Mutating a minibinder against an N-acetyltransferase domain-containing protein

The target is an N-acetyltransferase domain-containing protein: MKRKIIFETQRLIVREWQSEDEVELKKFLQDENVMYAYEHAFSDEEVANWLKWNLQSYQEYGYGLWALEKKRTGEVIGECGLTNQLVKGKSYPEIGYHLCVKEWHKGYAIEAAAATKQYAFDVLNFPEVISTIRDTNLASMNVAIRNQMLVRDRYIKTYRGKTMPHYVFSVKNEKNED

The starting minibinder is: DEREYLEFAEEIASNPGLIFASADPEFGEAYRRFFRAAQARERGGDSPELREAMREFKRLYRAAFR

Predicted starting complex, target first:
């Protein structure tokens, strides 16, 4: 099956996940250090559900979380993209990403997130993008700040019996705002 | 009404586990219908479609999570 490329960055190809990619997703979804928001590494069933959810999101909305491939090696190092998040009853495109731990601290997160922001503004014509980031996830908050986002709100998420305060980071598309 | 929508929207926004339930065909269809209707509300205000989509999705949500 032909892979569907969404856009490229300096070092990355950003493409849709495919049904054959379950093994690539396991590289980071089954790593507890990556999966902060879920408080656990994913089971095989949870990985399959995540993949299916993204494939359905592409069909329904034209976006979702996308695979990040290195241009140089073809290696998949994680995912970055757009999901739907409600904040005070309004739906926003949310930038999210996950990277294999061995690829951290190489600038890939901000490279992918900044390009995803620009795609959301220029191609999808969204007036604003957000990220909801757990208050203990300093690295992700730093990426959001470097992506020109500001804290707009705070709220509590609850999962698996644990309360998890989150900040809502946001940035507006000044060209499409009017 | 508007209050009921906002309360439910806040509840599901607080639950990062929705994606696993969405792989079930019935839950997934209701989820997609609800979010599509919520997005349409932003363009045209409250509607009978949003109210109906929310009622159905809330029923499935309560069965899955509470």
């Amino acid at each position: 099956m032909k892979r569907k490329i969404i856009f490229e960055t300096q070092r990355l190809i950003v493409r849709e996940w495919q049904s054959e990619d379950e093994v690539e997703l396991k590289k980071f979804l089954q790593d507890e250090n990556v999966m902060y928001a879920y408080e656990h590494a994913f089971s095989d069933e949870e990985v399959a559900n995540w993949l299916k959810w993204n494939l359905q999101s592409y069909q329904e909305y034209g976006y979702g979380l996308w695979a990040l491939e290195k241009k140089r090696t073809g290696e998949v190092i994680g995912e970055c993209g757009l999901t739907n998040q409600l904040v005070k009853g309004k739906s926003y495109p949310e930038i999210g990403y996950h990277l294999c731990v061995k690829e951290w601290h190489k600038g890939y997160a901000i490279e992918a997130a900044a390009a995803t922001k620009q795609y959301a503004f220029d191609v999808l014509n969204f007036p604003e993008v957000i990220s909801t980031i757990r208050d203990t996830n300093l690295a992700s908050m730093n990426v959001a700040i470097r992506n020109q986002m500001l804290v707009r709100d705070r709220y509590i998420k609850t999962y698996r019996g644990k309360t998890m305060p989150h900040y809502v980071f946001s940035v507006k598309n000044e060209k499409n705002e009017d | 009404d508007e209050r009921e929508y906002l309360e439910f929207a806040e509840e599901i926004a607080s639950n990062p586990g929705l994606i696993f339930a969405s792989a079930d065909p019935e839950f997934g269809e209701a989820y997609r219908r609800f979010f599509r209707a919520a997005q349409a509300r932003e363009r045209g205000g409250d509607s009978p479609e949003l109210r109906e989509a929310m009622r159905e999705f809330k029923r499935l949500y309560r069965a899955a999570f509470r």

All structures and binding effects described here come from prediction rather than measurement.

For the first trial, consider F35W. Relative to the starting binder, predicted affinity is lowered. On binder helix 3, F35 lies against target N84 and L86. Tryptophan also reaches target Y61, Q85 and S91, but binder A13 loses its backbone hydrogen bond to Q85. The larger ring may crowd this site, and the starting sequence remains the working design.

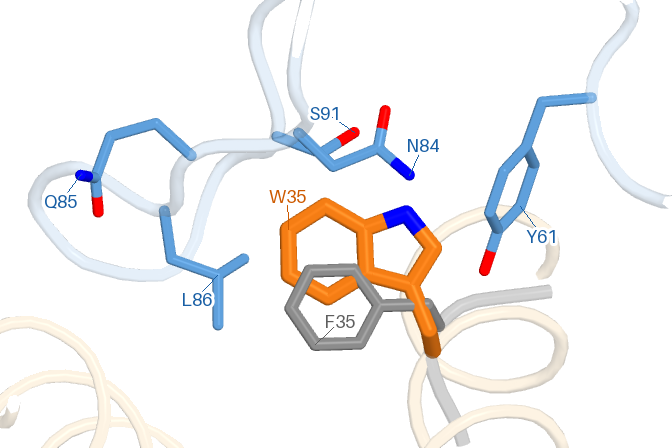
F35W beside target Y61, N84 and L86, with the old side chain gray, the new one orange and target residues blue. Dashes in these pictures mark polar contacts in a single prediction; the text follows the consensus of the predictions, so the two can differ.

Against the target, the A9V/I19R/Q39R variant is predicted to perform far worse than the working design. It replaces binder I19, a hydrophobic partner for target W50 and W53, and binder Q39, which hydrogen-bonds to target N84. The mutant cannot be placed reliably on the target, so there are no new contacts to explain the loss. It is discarded.

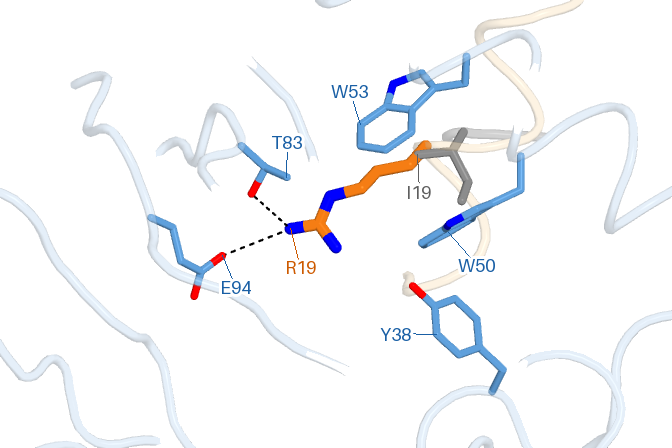
I19R with target Y38, W50, W53, T83 and E94.

A38V comes out as favorable for modelled binding. Alanine at this helix 3 position has no consistent partner, whereas valine grazes target L86 and S91, and binder Q39 gains a hydrogen bond to target Y63. A little more hydrophobic bulk may help seat the helix. The working design now carries V38.

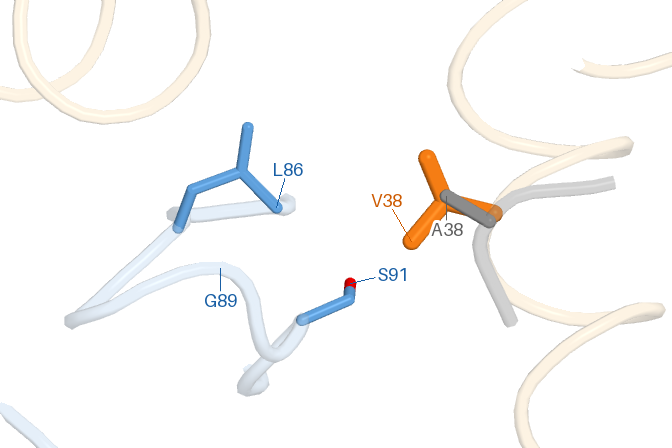
A38V near target L86, G89 and S91.

Relative to the working design, I19R/F35M/Q39R makes the predicted interaction neither stronger nor weaker. Binder R19 still lies along target W50 and W53, as arginine's long aliphatic stem allows, and adds a hydrogen bond to target T83. Binder M35 keeps target L86 but loses Y61 and N84, while binder R39 preserves the hydrogen bonds to target Y63 and N84. Gains and losses may cancel, and none of the mutations is kept.

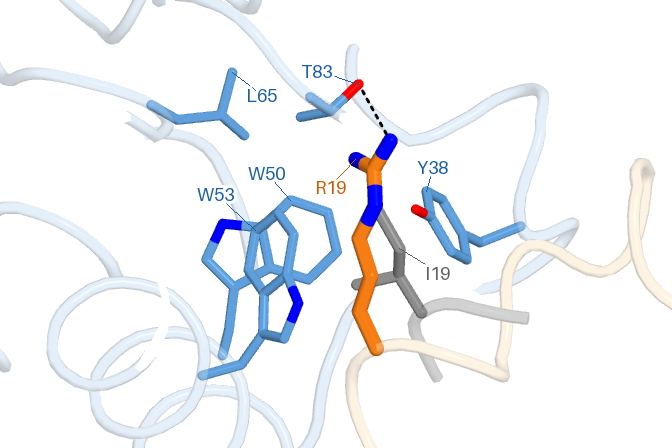
I19R with target W50, W53 and T83.

The bottom line on A9V/A23S/V38A is much poorer predicted binding. Binder V9 presses more closely on target L86 and G89, and binder S23 stays against target N49. However, binder I12 loses target L86, and binder Q39 loses its bond to target Y63. Undoing the helpful valine at 38 probably contributes. A9V was also in the earlier large loss, but neither trial isolates it. The working design stands.

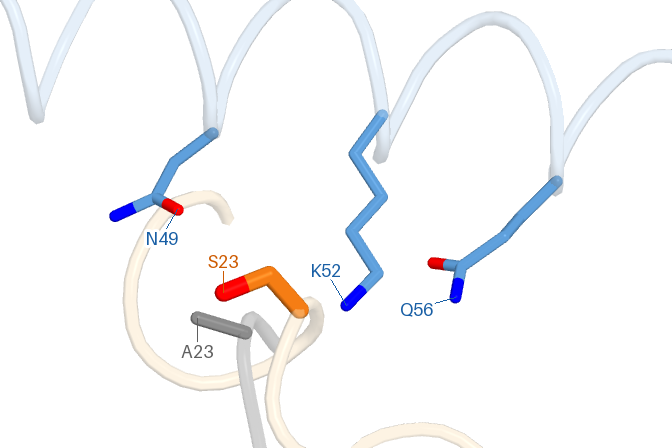
A23S near target N49, K52 and Q56, with the old binder laid onto the new pose.

For the L6E variant, the computed strength of binding stays about the same. On binder helix 1, leucine only brushes target K88 and G89, and glutamate finds no lasting contact despite the nearby lysine. The position appears peripheral, and L6 stays.

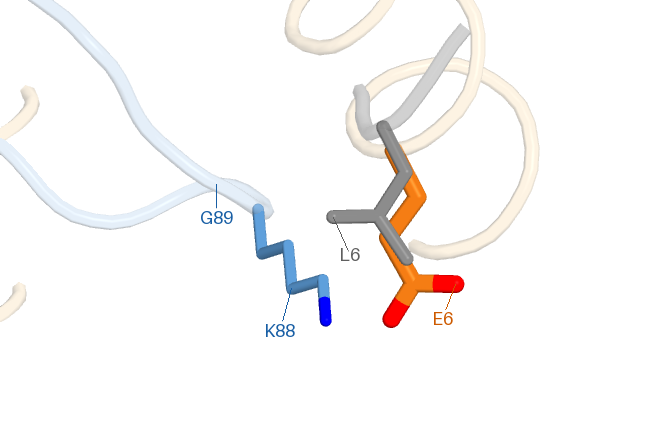
L6E near target K88 and G89.

Consider F35I. Relative to the working design, predicted affinity is raised. Isoleucine touches the same target residues as phenylalanine, Y61, N84 and L86, and binder R32 even loses a backbone hydrogen bond to Y61, so the contacts alone do not explain the gain. Since tryptophan did worse, a compact branched side chain may simply fit better than a ring. I35 is carried forward.

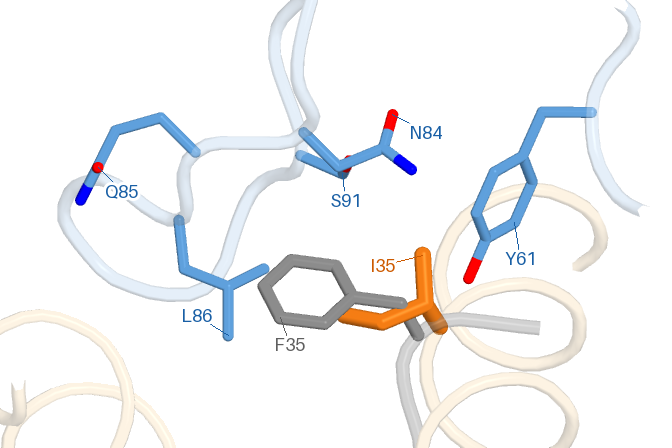
F35I with target Y61, N84 and L86.

Against the target, Y5R/R32N/R41A is expected to perform far worse than the working design. Binder R32 forms a salt bridge with target E60 and a hydrogen bond with Q56. The shorter, neutral asparagine loses both, although it hydrogen-bonds to target Y61. Y5R gives up a hydrogen bond to the backbone of target G89, and R41A removes a faint contact with that glycine. The losses at 5 and 32 are plausible causes but cannot be separated, and the set is dropped.

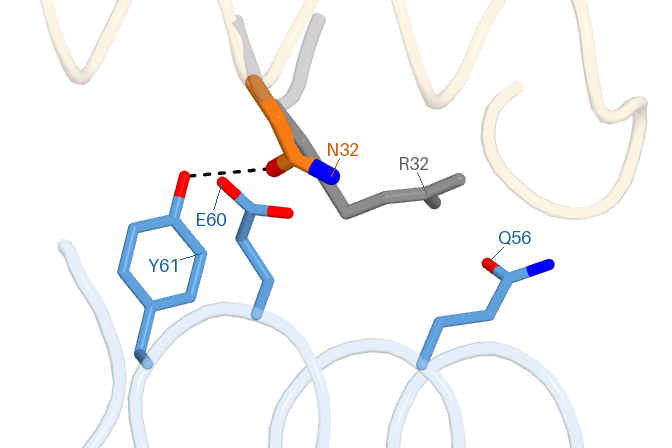
R32N with target Q56, E60 and Y61.

For G17Y/V38I/E42Q, the predicted effect on binding is favorable. At the start of binder helix 2, tyrosine reaches target Y159 where glycine had no steady partner. Binder I38 turns valine's light touch on target L86 into firmer packing. Binder Q42 keeps glutamate's contacts with target K90 and S91, including the hydrogen bond to the S91 backbone. Added nonpolar contact is a reasonable explanation, though no single mutation can claim the gain. All three join the working design.

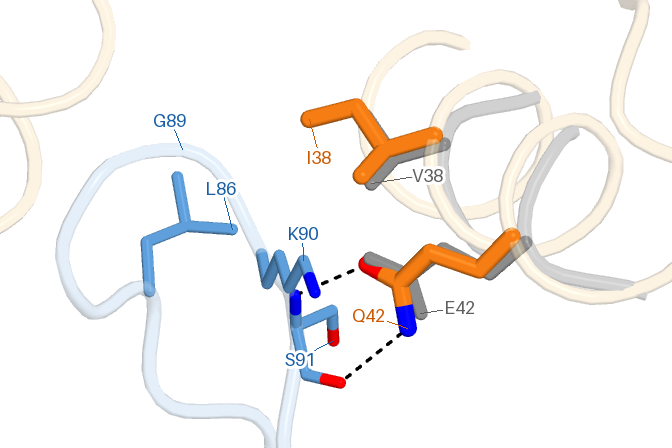
E42Q and V38I with target L86, G89, K90 and S91.

Relative to the working design, F20G leaves the modelled interaction about as strong. Removing this helix 2 ring gives up packing against target F42 and E46, while the glycine backbone hydrogen-bonds to target N49. Either that bond compensates or the ring contributes less than its size suggests. F20 is retained.

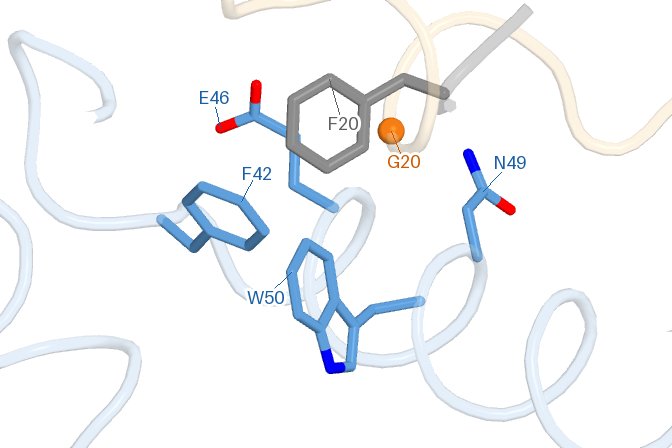
F20G with target F42, E46 and N49.

The bottom line on F20M/R32E/I38M is a large drop in predicted binding. Both methionines preserve the earlier packing, with binder M20 adding target N49 and binder M38 adding target K90. R32E, however, loses target Q56 and the salt bridge to E60, keeping only Y61. Like charges may now repel, which fits the earlier loss involving R32N, though both came with other mutations. The working design is unchanged.

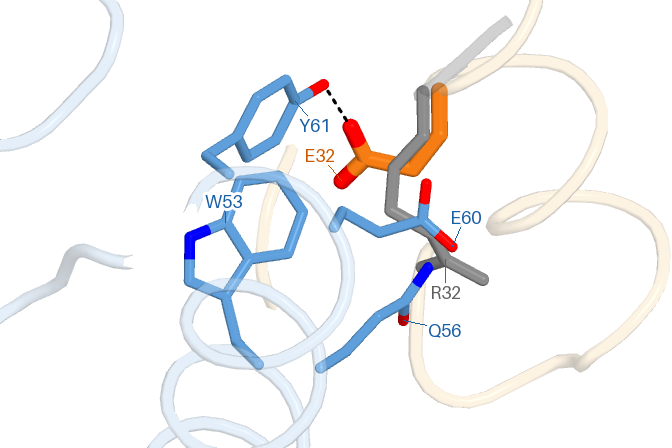
R32E with target W53, Q56, E60 and Y61.

For the A13W/P16M/A23Q variant, computed binding strength shrinks sharply. Binder W13 adds contact with target V87, but M16 in the following loop leaves proline's partners, target Y38 and Y159, for Q85. A23Q loses a backbone hydrogen bond to target K52, and binder I19 slips off target W50. Bulkier side chains and a less rigid loop may together disturb the fit. None is adopted.

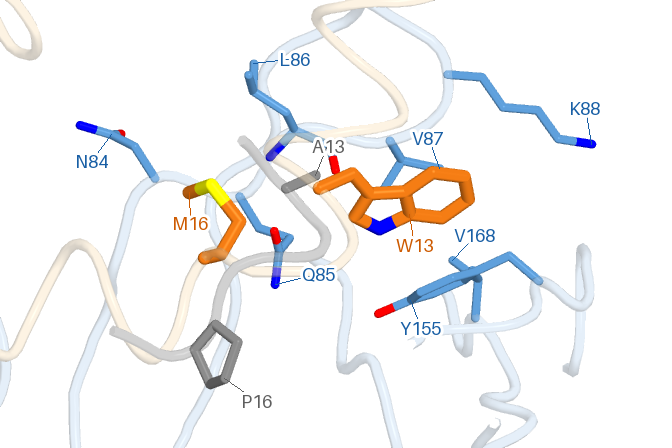
A13W and P16M with target Q85, L86, V87 and Y155.

Consider I19V. Predicted affinity is neither raised nor lowered relative to the working design. Valine is one carbon smaller but still rests on target W50 and W53, apparently covering enough of the rings. Binder Q39 loses its bond to target Y63 at no evident cost. I19 stays.

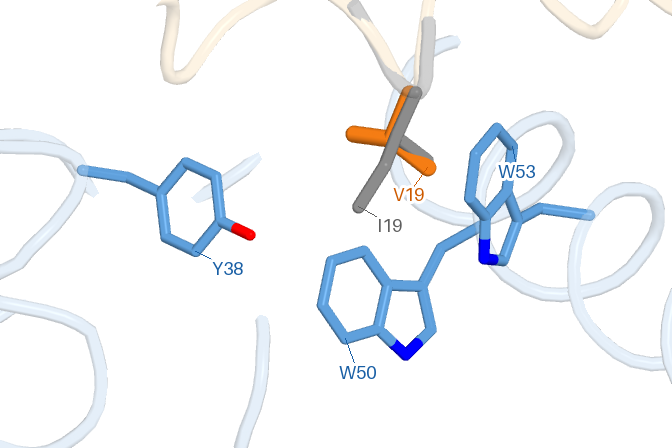
I19V with target Y38, W50 and W53.

Against the target, Y31D is predicted to perform far worse than the working design. Binder Y31 only skims target Y61 and N84, yet with aspartate those contacts vanish and the binder shifts position. The tyrosine may support the binder's own helical packing, which a short, charged residue with low helix propensity would do poorly. Y31 is kept.

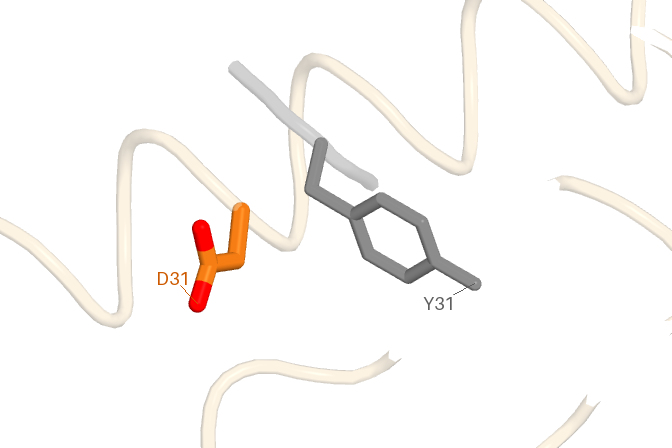
Y31D, with the old binder laid onto the new pose.

Q39W has essentially no effect on modelled binding. Glutamine on helix 3 hydrogen-bonds to target Y63 and N84. Tryptophan bonds to target N84 and S91 instead and spreads over Y92, P93 and F126, while binder R36 loses its packing against target E60. The larger footprint brings no net benefit, so Q39 remains.

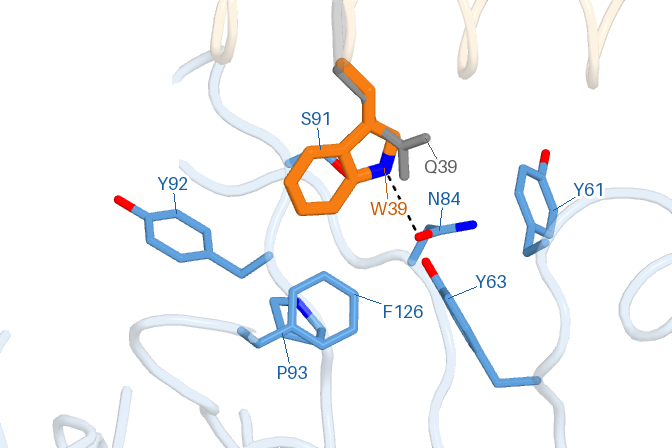
Q39W with target Y63, N84, S91, Y92, P93 and F126.

Relative to the working design, E10D/Y31F/Q39R makes the predicted interaction much weaker. On helix 1, binder E10 hydrogen-bonds to target Y155 and the K88 backbone, and aspartate, presumably too short, holds neither. Binder F31 lacks tyrosine's hydroxyl and only brushes target N84, while binder R39 keeps the bond to target Y63 but loses N84. Q39R was tolerated in one earlier combination, which casts suspicion on the other two without settling the matter. The set is discarded.

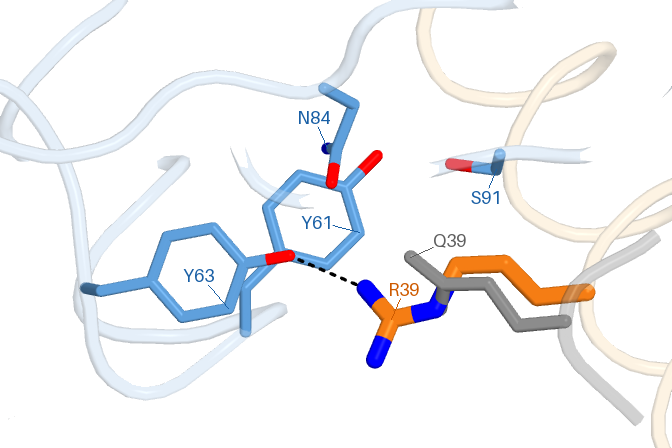
Q39R with target Y61, Y63, N84 and S91.

The bottom line on L18R is that predicted binding is about unchanged. Neither side chain at this helix 2 position holds on to the target. Nearby contacts reshuffle, with binder S14 gaining a hydrogen bond to the backbone of target I156 and binder N15 losing its packing against target Y159. L18 stays.

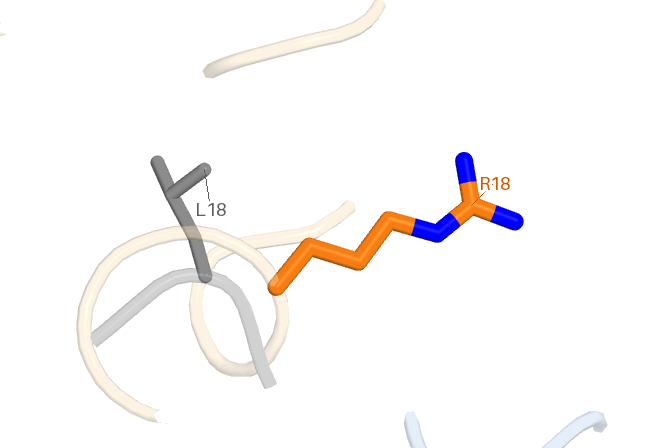
L18R on the binder.

The best design overall carries G17Y/F35I/A38I/E42Q relative to the start. It is predicted to bind far better, with a confidently modelled interface. Its sequence is: DEREYLEFAEEIASNPYLIFASADPEFGEAYRRFIRAIQARQRGGDSPELREAMREFKRLYRAAFR

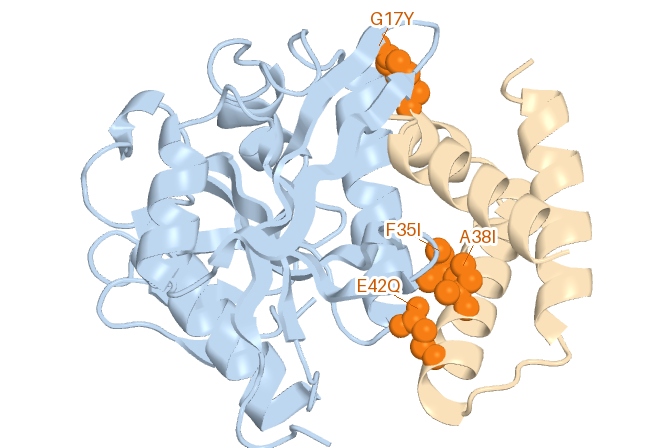
The final complex, with the target pale blue, the binder pale orange and side chains that differ from the start as orange spheres.

Against this target, the predictions favor branched aliphatic side chains at binder positions 35 and 38, which join binder I12 and A13 around target L86. These have the clearest support, since F35I and A38V each help alone. The favored design also has arginines at 32 and 36 facing target E60, and hydrogen-bonding side chains at 39 and 42 for target N84 and S91. On helix 1, binder Y5 and E10 reach the backbone of the target's K88–G89 loop. Binder N15, P16 and Y17 meet target Y159, and position 19 offers an aliphatic surface to target W50 and W53.

The predictions tolerate the single changes tried at binder positions 6, 18, 19, 20 and 39, but argue against tryptophan at 35 and aspartate at 31, even though Y31 hardly meets the target. Less certainly, because the evidence comes from combinations, they favor keeping binder Y5, E10, P16 and R32 and avoiding larger side chains at A9, A13 and A23.